Engineer: The target is a HIRAN domain-containing protein from Pseudomonas: MEDDNEYAAVYQLTVKGTGFNNSDGTSRASLIQRFVQDGMDVFLVPEPHNAHDPNAIAVYIEVKRWFFFGPYRYQIGYVSERWAKSFAKRFAAGGTIVEAYVRSHHAPEDQTFPRVSIEAVASWALRQKKRAGVDAD

The starting minibinder is: SREAFERLKAKVERAKENGASLNELLRLFRELRRIAREEAERRERARREGREPEGGPTAEELLEVYGQITDLARQHKRNLEKANAAQ

The two are predicted to dock like this:
């Protein structure tokens, strides 16, 4: 199957909101401190029903759990609002995030907002030039 | 491992010479990610054991190859744009 109109794009993204708790009370900072490693898979999950931002994209890690349970995904933050808005346009055009992983992190025990940088690899559809003026804003 | 990293670098050099398809570019990114993850795990284990990790690619080397693959992805996009414009 050939697709002459798709191309790879790569992004370095900073995970936002790493110092807040998830709705179940779980500390994102604690999750990052305990489980995040450079090179680790992350999962970008759109939240189209998010009341604050329908473009919101949550960032999850997957943690192998105790022997009776399969792996569990914990949210560690969000893609920035600006990048999420940009990606929403790409998703609408048929693009996808193929994979993402932790590029680097800094999470000492006393850090209220740990820093997590991720790399995301996307497959985007080539956009038509006639619409460039409409997309400029 | 250093051997896997050198094989990846060779694949990247061939891709620079011959061009790369979308699928080849995605495979190169996946291979680099695998190597980076393995190296990070090895370094973490060595730190816990009080040893210095040796023999694997450095963070700087990994970032350099990452940049090379990213440049190939940009070239692939430009080539696609040129092909579409020629119609």

Analyst: The structures and binding effects here are computed, not measured, and may be mistaken.

Engineer: Binder L22, in helix 2, rests against target E6, Y7 and A8. What does L22Y do to the strength of the complex?

Analyst: It is predicted to weaken it. No reliable bound arrangement emerges, but the ring may be too bulky for this spot.

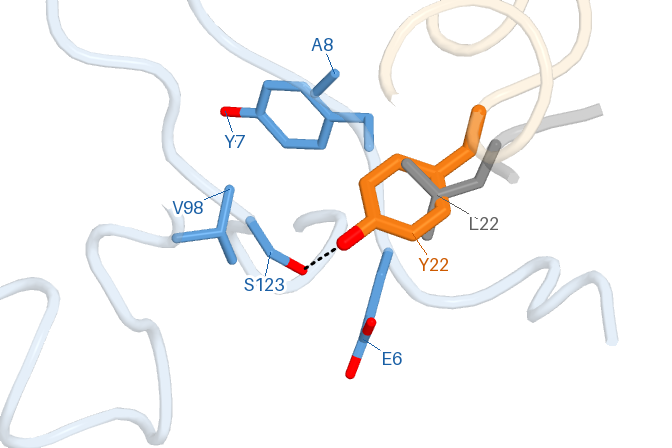
L22Y near target E6, Y7 and A8, with the old side chain gray, the new one orange and target residues blue. These views use one predicted model apiece and draw its polar contacts as dashes; some don't hold up in repeat predictions, and the text doesn't count them.

Engineer: Binder L26 touches target V98, and binder T70, in helix 3, grazes target V10. Where does L26M/T70V stand relative to the running best?

Analyst: Behind it in predicted binding. The binder's placement is uncertain, and neither change can be blamed separately.

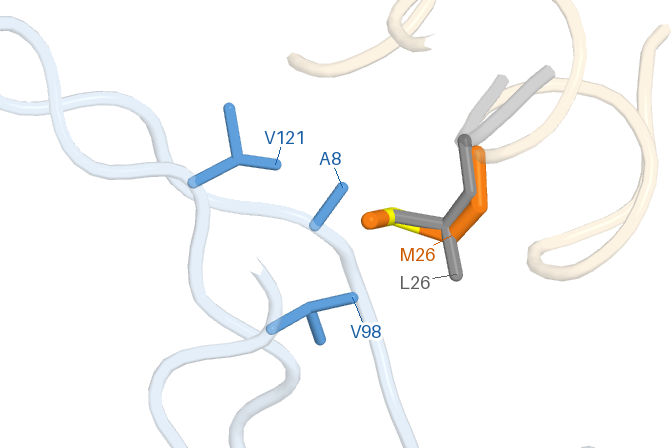
L26M beside target A8, V98 and V121.

Engineer: Binder F29, in helix 2, lies on the target's strand residues V10 and V121. Should I prioritize F29K?

Analyst: No, predicted binding falls. The new contacts are unresolved, but a charged amine is probably a poor partner for two nonpolar valines.

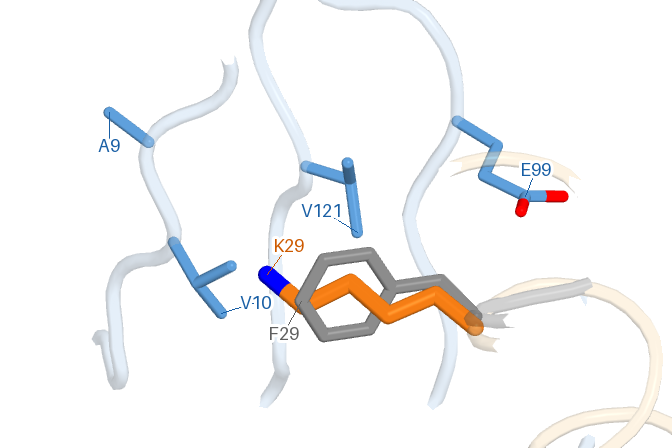
F29K overlaid on the earlier complex, near target V10 and V121.

Engineer: F29M/K77E replaces that same ring, along with a helix 3 lysine that leans on target Y7. How does it affect recognition?

Analyst: Recognition is expected to suffer, with no dependable fit. Losing the ring or reversing the charge could each be responsible.

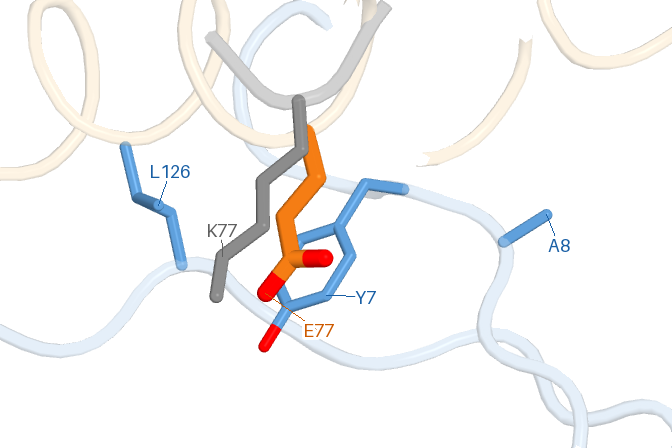
K77E overlaid on the earlier complex, near target Y7, A8 and L126.

Engineer: L22K/F29K replaces the leucine by target E6, Y7 and A8 and the ring on the target's valines. Does it strengthen or weaken binding?

Analyst: It is predicted to weaken it, and the geometry is unclear. F29K already falls short alone, so this says little about L22K.

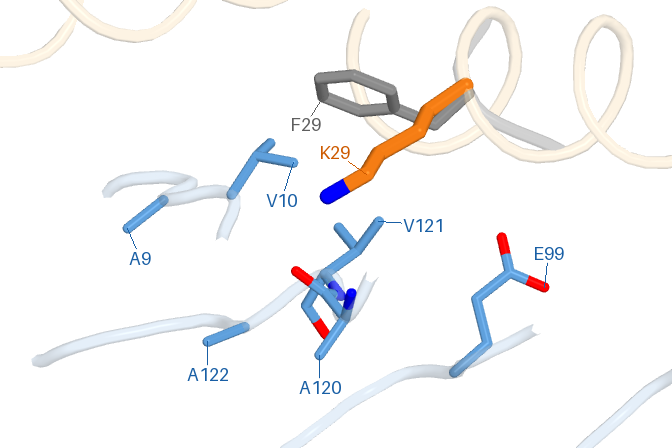
F29K from the paired change, overlaid on the earlier complex near target V10 and V121.

Engineer: Binder R33, in helix 2, forms a salt bridge with target D41 and lies against target Y101. If built, would R33I beat the running best?

Analyst: Probably not; it is expected to fall short. Its contacts are uncertain, but isoleucine cannot pair with an acid, which may explain the loss.

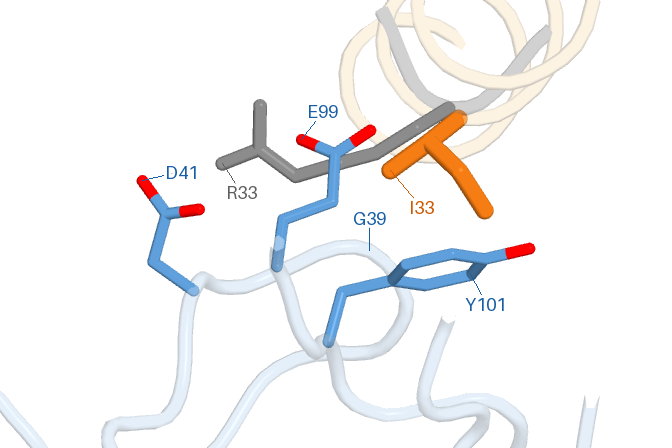
R33I overlaid on the earlier complex, near target D41, E99 and Y101.

Engineer: Binder F29 covers target V10 and V121, while binder Y66, in helix 3, touches and hydrogen-bonds to target E119. What does F29Y/Y66K do to the complex?

Analyst: It strengthens it in the predictions and becomes the running best. Binder Y29 stays on target V10, and binder K66 forms a salt bridge with target E119, though close to the target's positive R103. Binder R33 gains a hydrogen bond to the target's G39 backbone, while binder L26 leaves target V98. The charge pair may help, but this variant cannot separate the two changes.

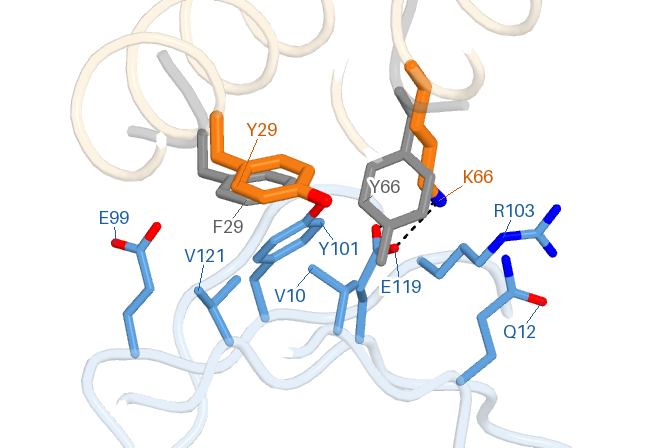
F29Y/Y66K among target V10, R103, E119 and V121.

Engineer: With those carried forward, consider binder L22 again, against target E6, Y7 and A8. Where does L22K stand?

Analyst: Far ahead in predicted binding, so it joins the running best. The lysine keeps those contacts, adds a salt bridge to target E6, and touches and hydrogen-bonds to target S123. Its carbon chain probably stands in for leucine while its amine reaches polar partners. Elsewhere, binder L26 settles on target A8, and binder L80 loses target Y7.

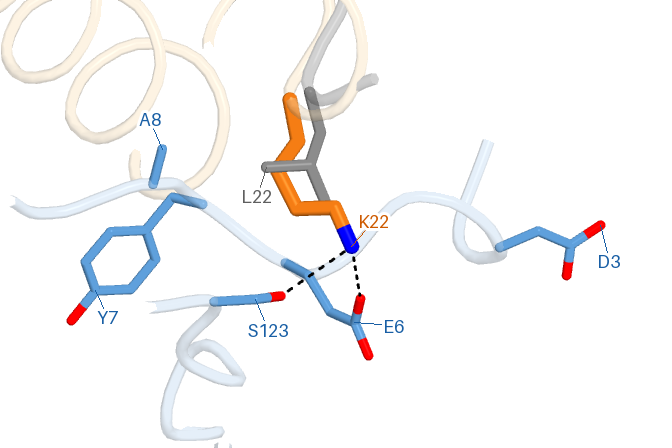
L22K beside target E6, Y7, A8 and S123.

Engineer: Binder L26, in helix 2, now sits on target A8. Should I prioritize L26R?

Analyst: No, predicted binding falls sharply. There is no trustworthy placement, but a long, charged side chain may be hard to accommodate against a nonpolar alanine.

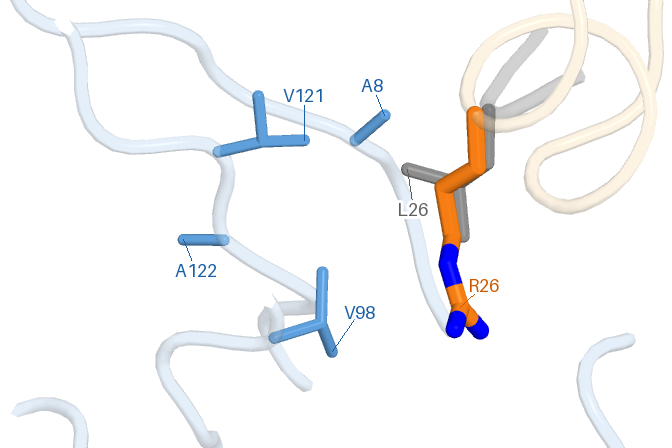
L26R near target A8, V98 and V121.

Engineer: Binder K66 pairs with target E119, near target R103. How does K66E affect recognition?

Analyst: Predicted recognition suffers greatly. The glutamate finds no lasting partner and the binder shifts, its L26, R33 and N84 losing contact with target A8, E99 and L126, respectively. Repulsion from target E119 likely outweighs any attraction to the nearby arginine.

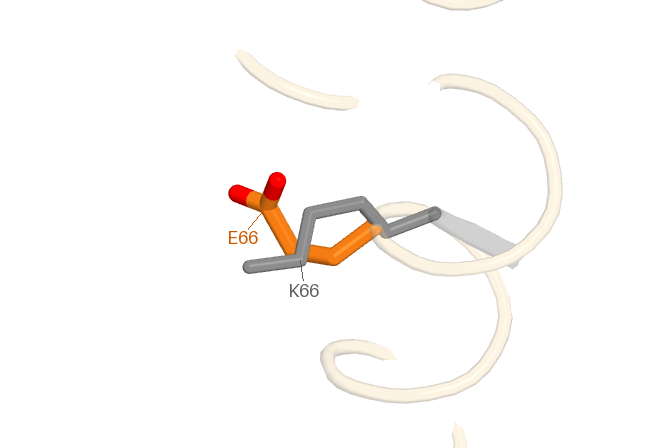
K66E with the old binder overlaid on the new arrangement, and no target residue close enough to draw.

Engineer: Binder K22 lies along target Y7 and A8 and bonds with target E6 and S123. Does K22Y strengthen or weaken binding?

Analyst: It is predicted to weaken it greatly. As before, tyrosine here leaves the fit unresolved. It cannot keep the salt bridge, and its rigid ring may crowd the site.

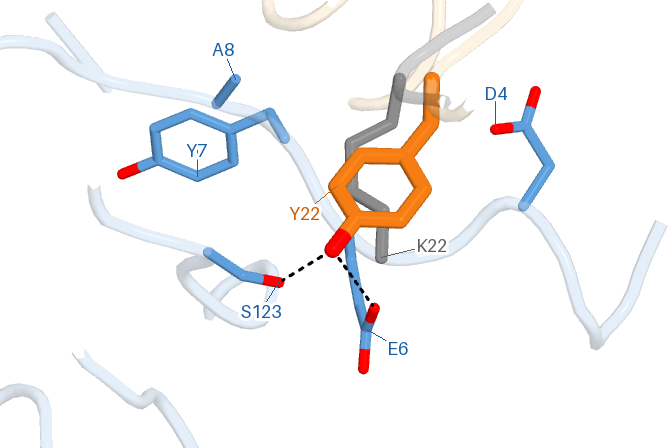
K22Y near target E6, Y7, A8 and S123.

Engineer: Binder Y29 rests on target V10. If built, would Y29L beat the running best?

Analyst: Probably not; it is expected to fall far short. Leucine only brushes target V10 and V121. Binder R33 also loses its bond to target G39, and binder L80 replaces binder N84 against target L126. The broad face of an aromatic ring seems to cover this surface better.

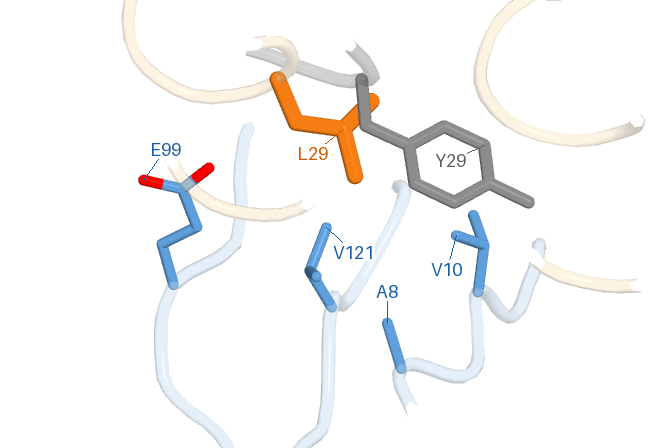
Y29L beside target V10 and V121.

Engineer: K66Y restores the starting tyrosine in place of the lysine paired with target E119. What does that do to the complex?

Analyst: It weakens it considerably in the predictions. Tyrosine still touches and hydrogen-bonds to target E119, and binder R37 gains a bond to the target's G39 backbone, but the salt bridge is gone. This isolates binder position 66 and suggests that its positive charge matters.

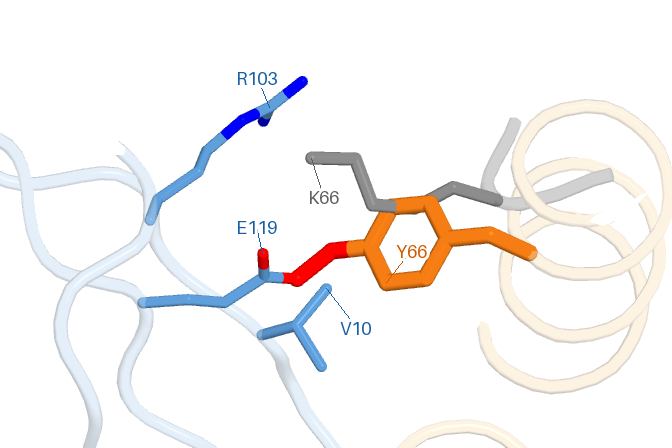
K66Y beside target V10, R103 and E119.

Engineer: Binder R37, in helix 2, only skims target G39. Where does R37S stand relative to the running best?

Analyst: About level in predicted binding, so arginine stays. Serine skims the same loop residue, suggesting that little depends on this side chain.

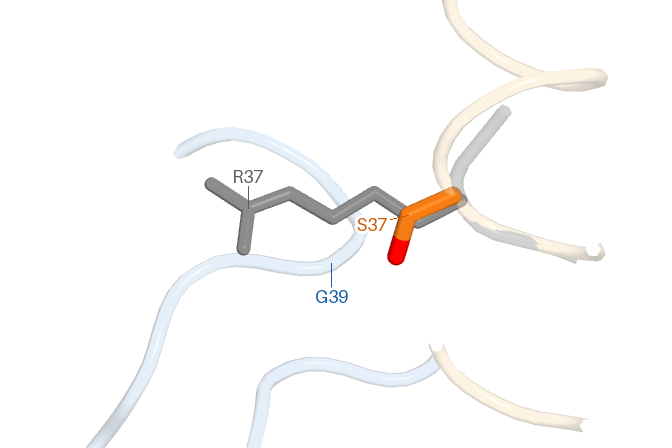
R37S next to target G39.

Engineer: K66Y/N79Q replaces the lysine at target E119 and a helix 3 asparagine with no consistent target partner. Should I prioritize it?

Analyst: No, predicted binding drops steeply. Binder Y66 touches target V10 and hydrogen-bonds to target E119, and binder L80 regains target Y7, while the glutamine stays unengaged. The missing salt bridge is again the likely cause.

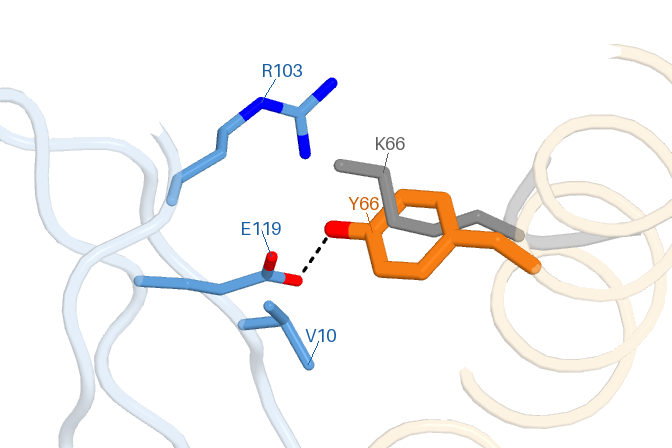
K66Y from the paired change, near target V10, R103 and E119.

Engineer: Binder R33 now pairs with target D41 and E99, lies on target Y101 and bonds to the target's G39 backbone. Binder A73, in helix 3, just reaches target A8. How does R33S/A73L affect recognition?

Analyst: Recognition is predicted to suffer badly. Serine only grazes target E99 and Y101, while leucine presses on target A8. The binder shifts: its Y29 gains a hydrogen bond to target E119, but its K66 and H76 stop resting on target E119 and Y7, respectively. Losing the arginine's network is a plausible cause, though neither change is isolated.

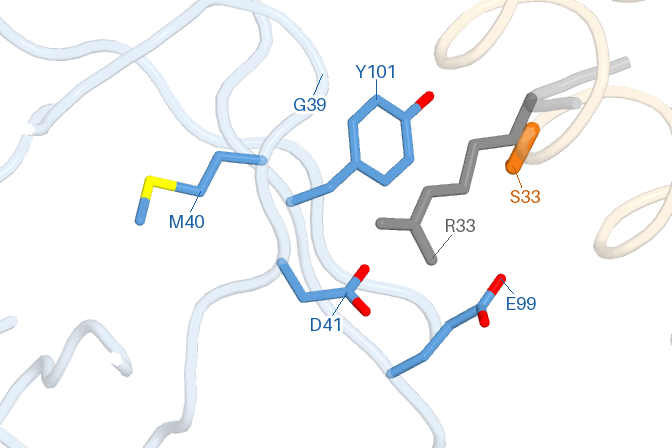
R33S near target G39, D41, E99 and Y101.

Engineer: R33K keeps a positive charge where arginine meets target G39, D41, E99 and Y101. Does it strengthen or weaken binding?

Analyst: It is predicted to weaken it. Lysine retains both salt bridges and the contact with target Y101, and binder L80 picks up target Y7, but the backbone hydrogen bond disappears. Arginine's branched tip can probably serve more partners at once than a single amine.

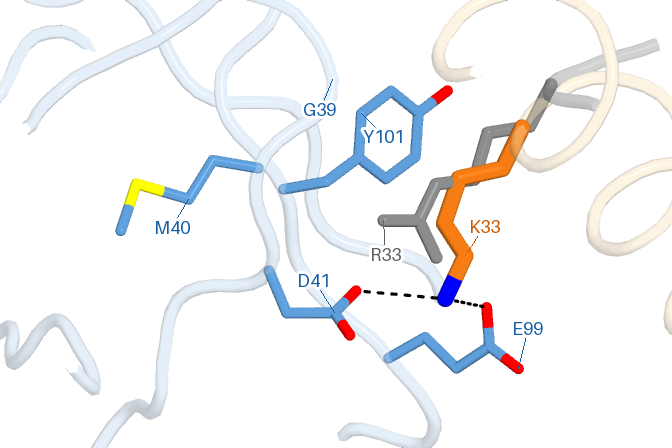
R33K beside target G39, D41, E99 and Y101.

Engineer: Binder A73 makes only glancing contact with target A8. If built, would A73M beat the running best?

Analyst: Most likely, yes; predicted binding improves, and the change is kept. Methionine spans target A8 and V10, probably filling nonpolar space that alanine leaves open. Binder Y29 also comes against target Y101 and hydrogen-bonds to both it and target E119. Binder K66 sits less snugly on that glutamate but keeps its salt bridge.

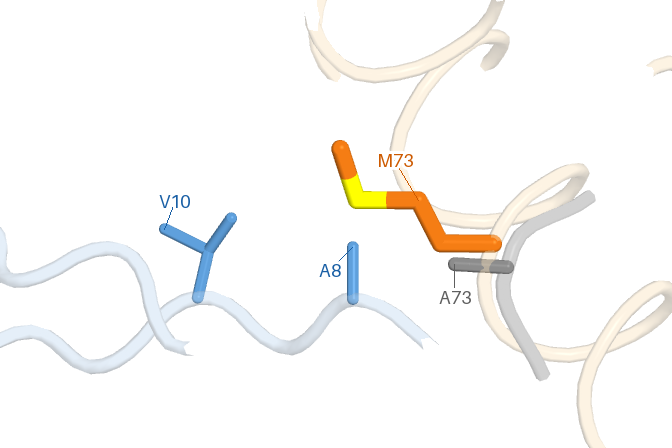
A73M beside target A8 and V10.

Engineer: Which design is best overall?

Analyst: The one carrying L22K/F29Y/Y66K/A73M, predicted to bind far better than the start, with a confidently modelled interface: SREAFERLKAKVERAKENGASKNELLRLYRELRRIAREEAERRERARREGREPEGGPTAEELLEVKGQITDLMRQHKRNLEKANAAQ

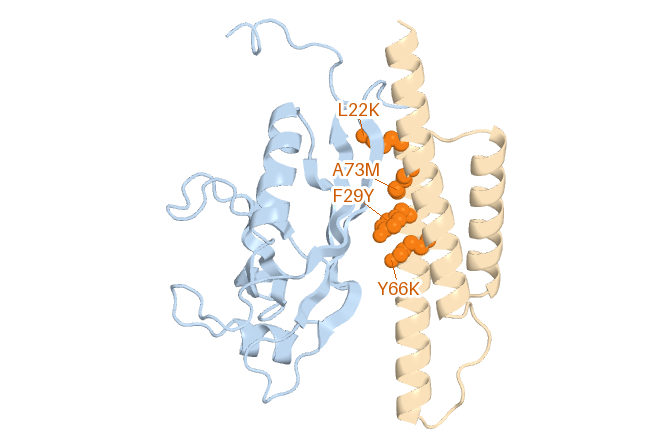
The whole final complex, with the target pale blue, the binder pale orange and side chains that differ from the start as orange spheres.

Engineer: What does this target want from a binder?

Analyst: The predictions favor two helices that cover the target's nonpolar strand residues A8, V10 and V121 and present positive charges to the surrounding acids. For that cover, they favor leucine at binder position 26, an aromatic ring at 29 and methionine at 73. Tyrosine at 29 can add hydrogen bonds, though no variant isolates it against phenylalanine.

For the charges, they favor binder K22 at target E6 and S123, binder K66 at target E119, and binder R33 at target D41, E99 and the G39 backbone. Binder position 37 tolerates serine.

On the binder, they disfavor tyrosine at 22, arginine at 26, lysine or leucine at 29, glutamate or tyrosine at 66, and replacing R33, even with lysine.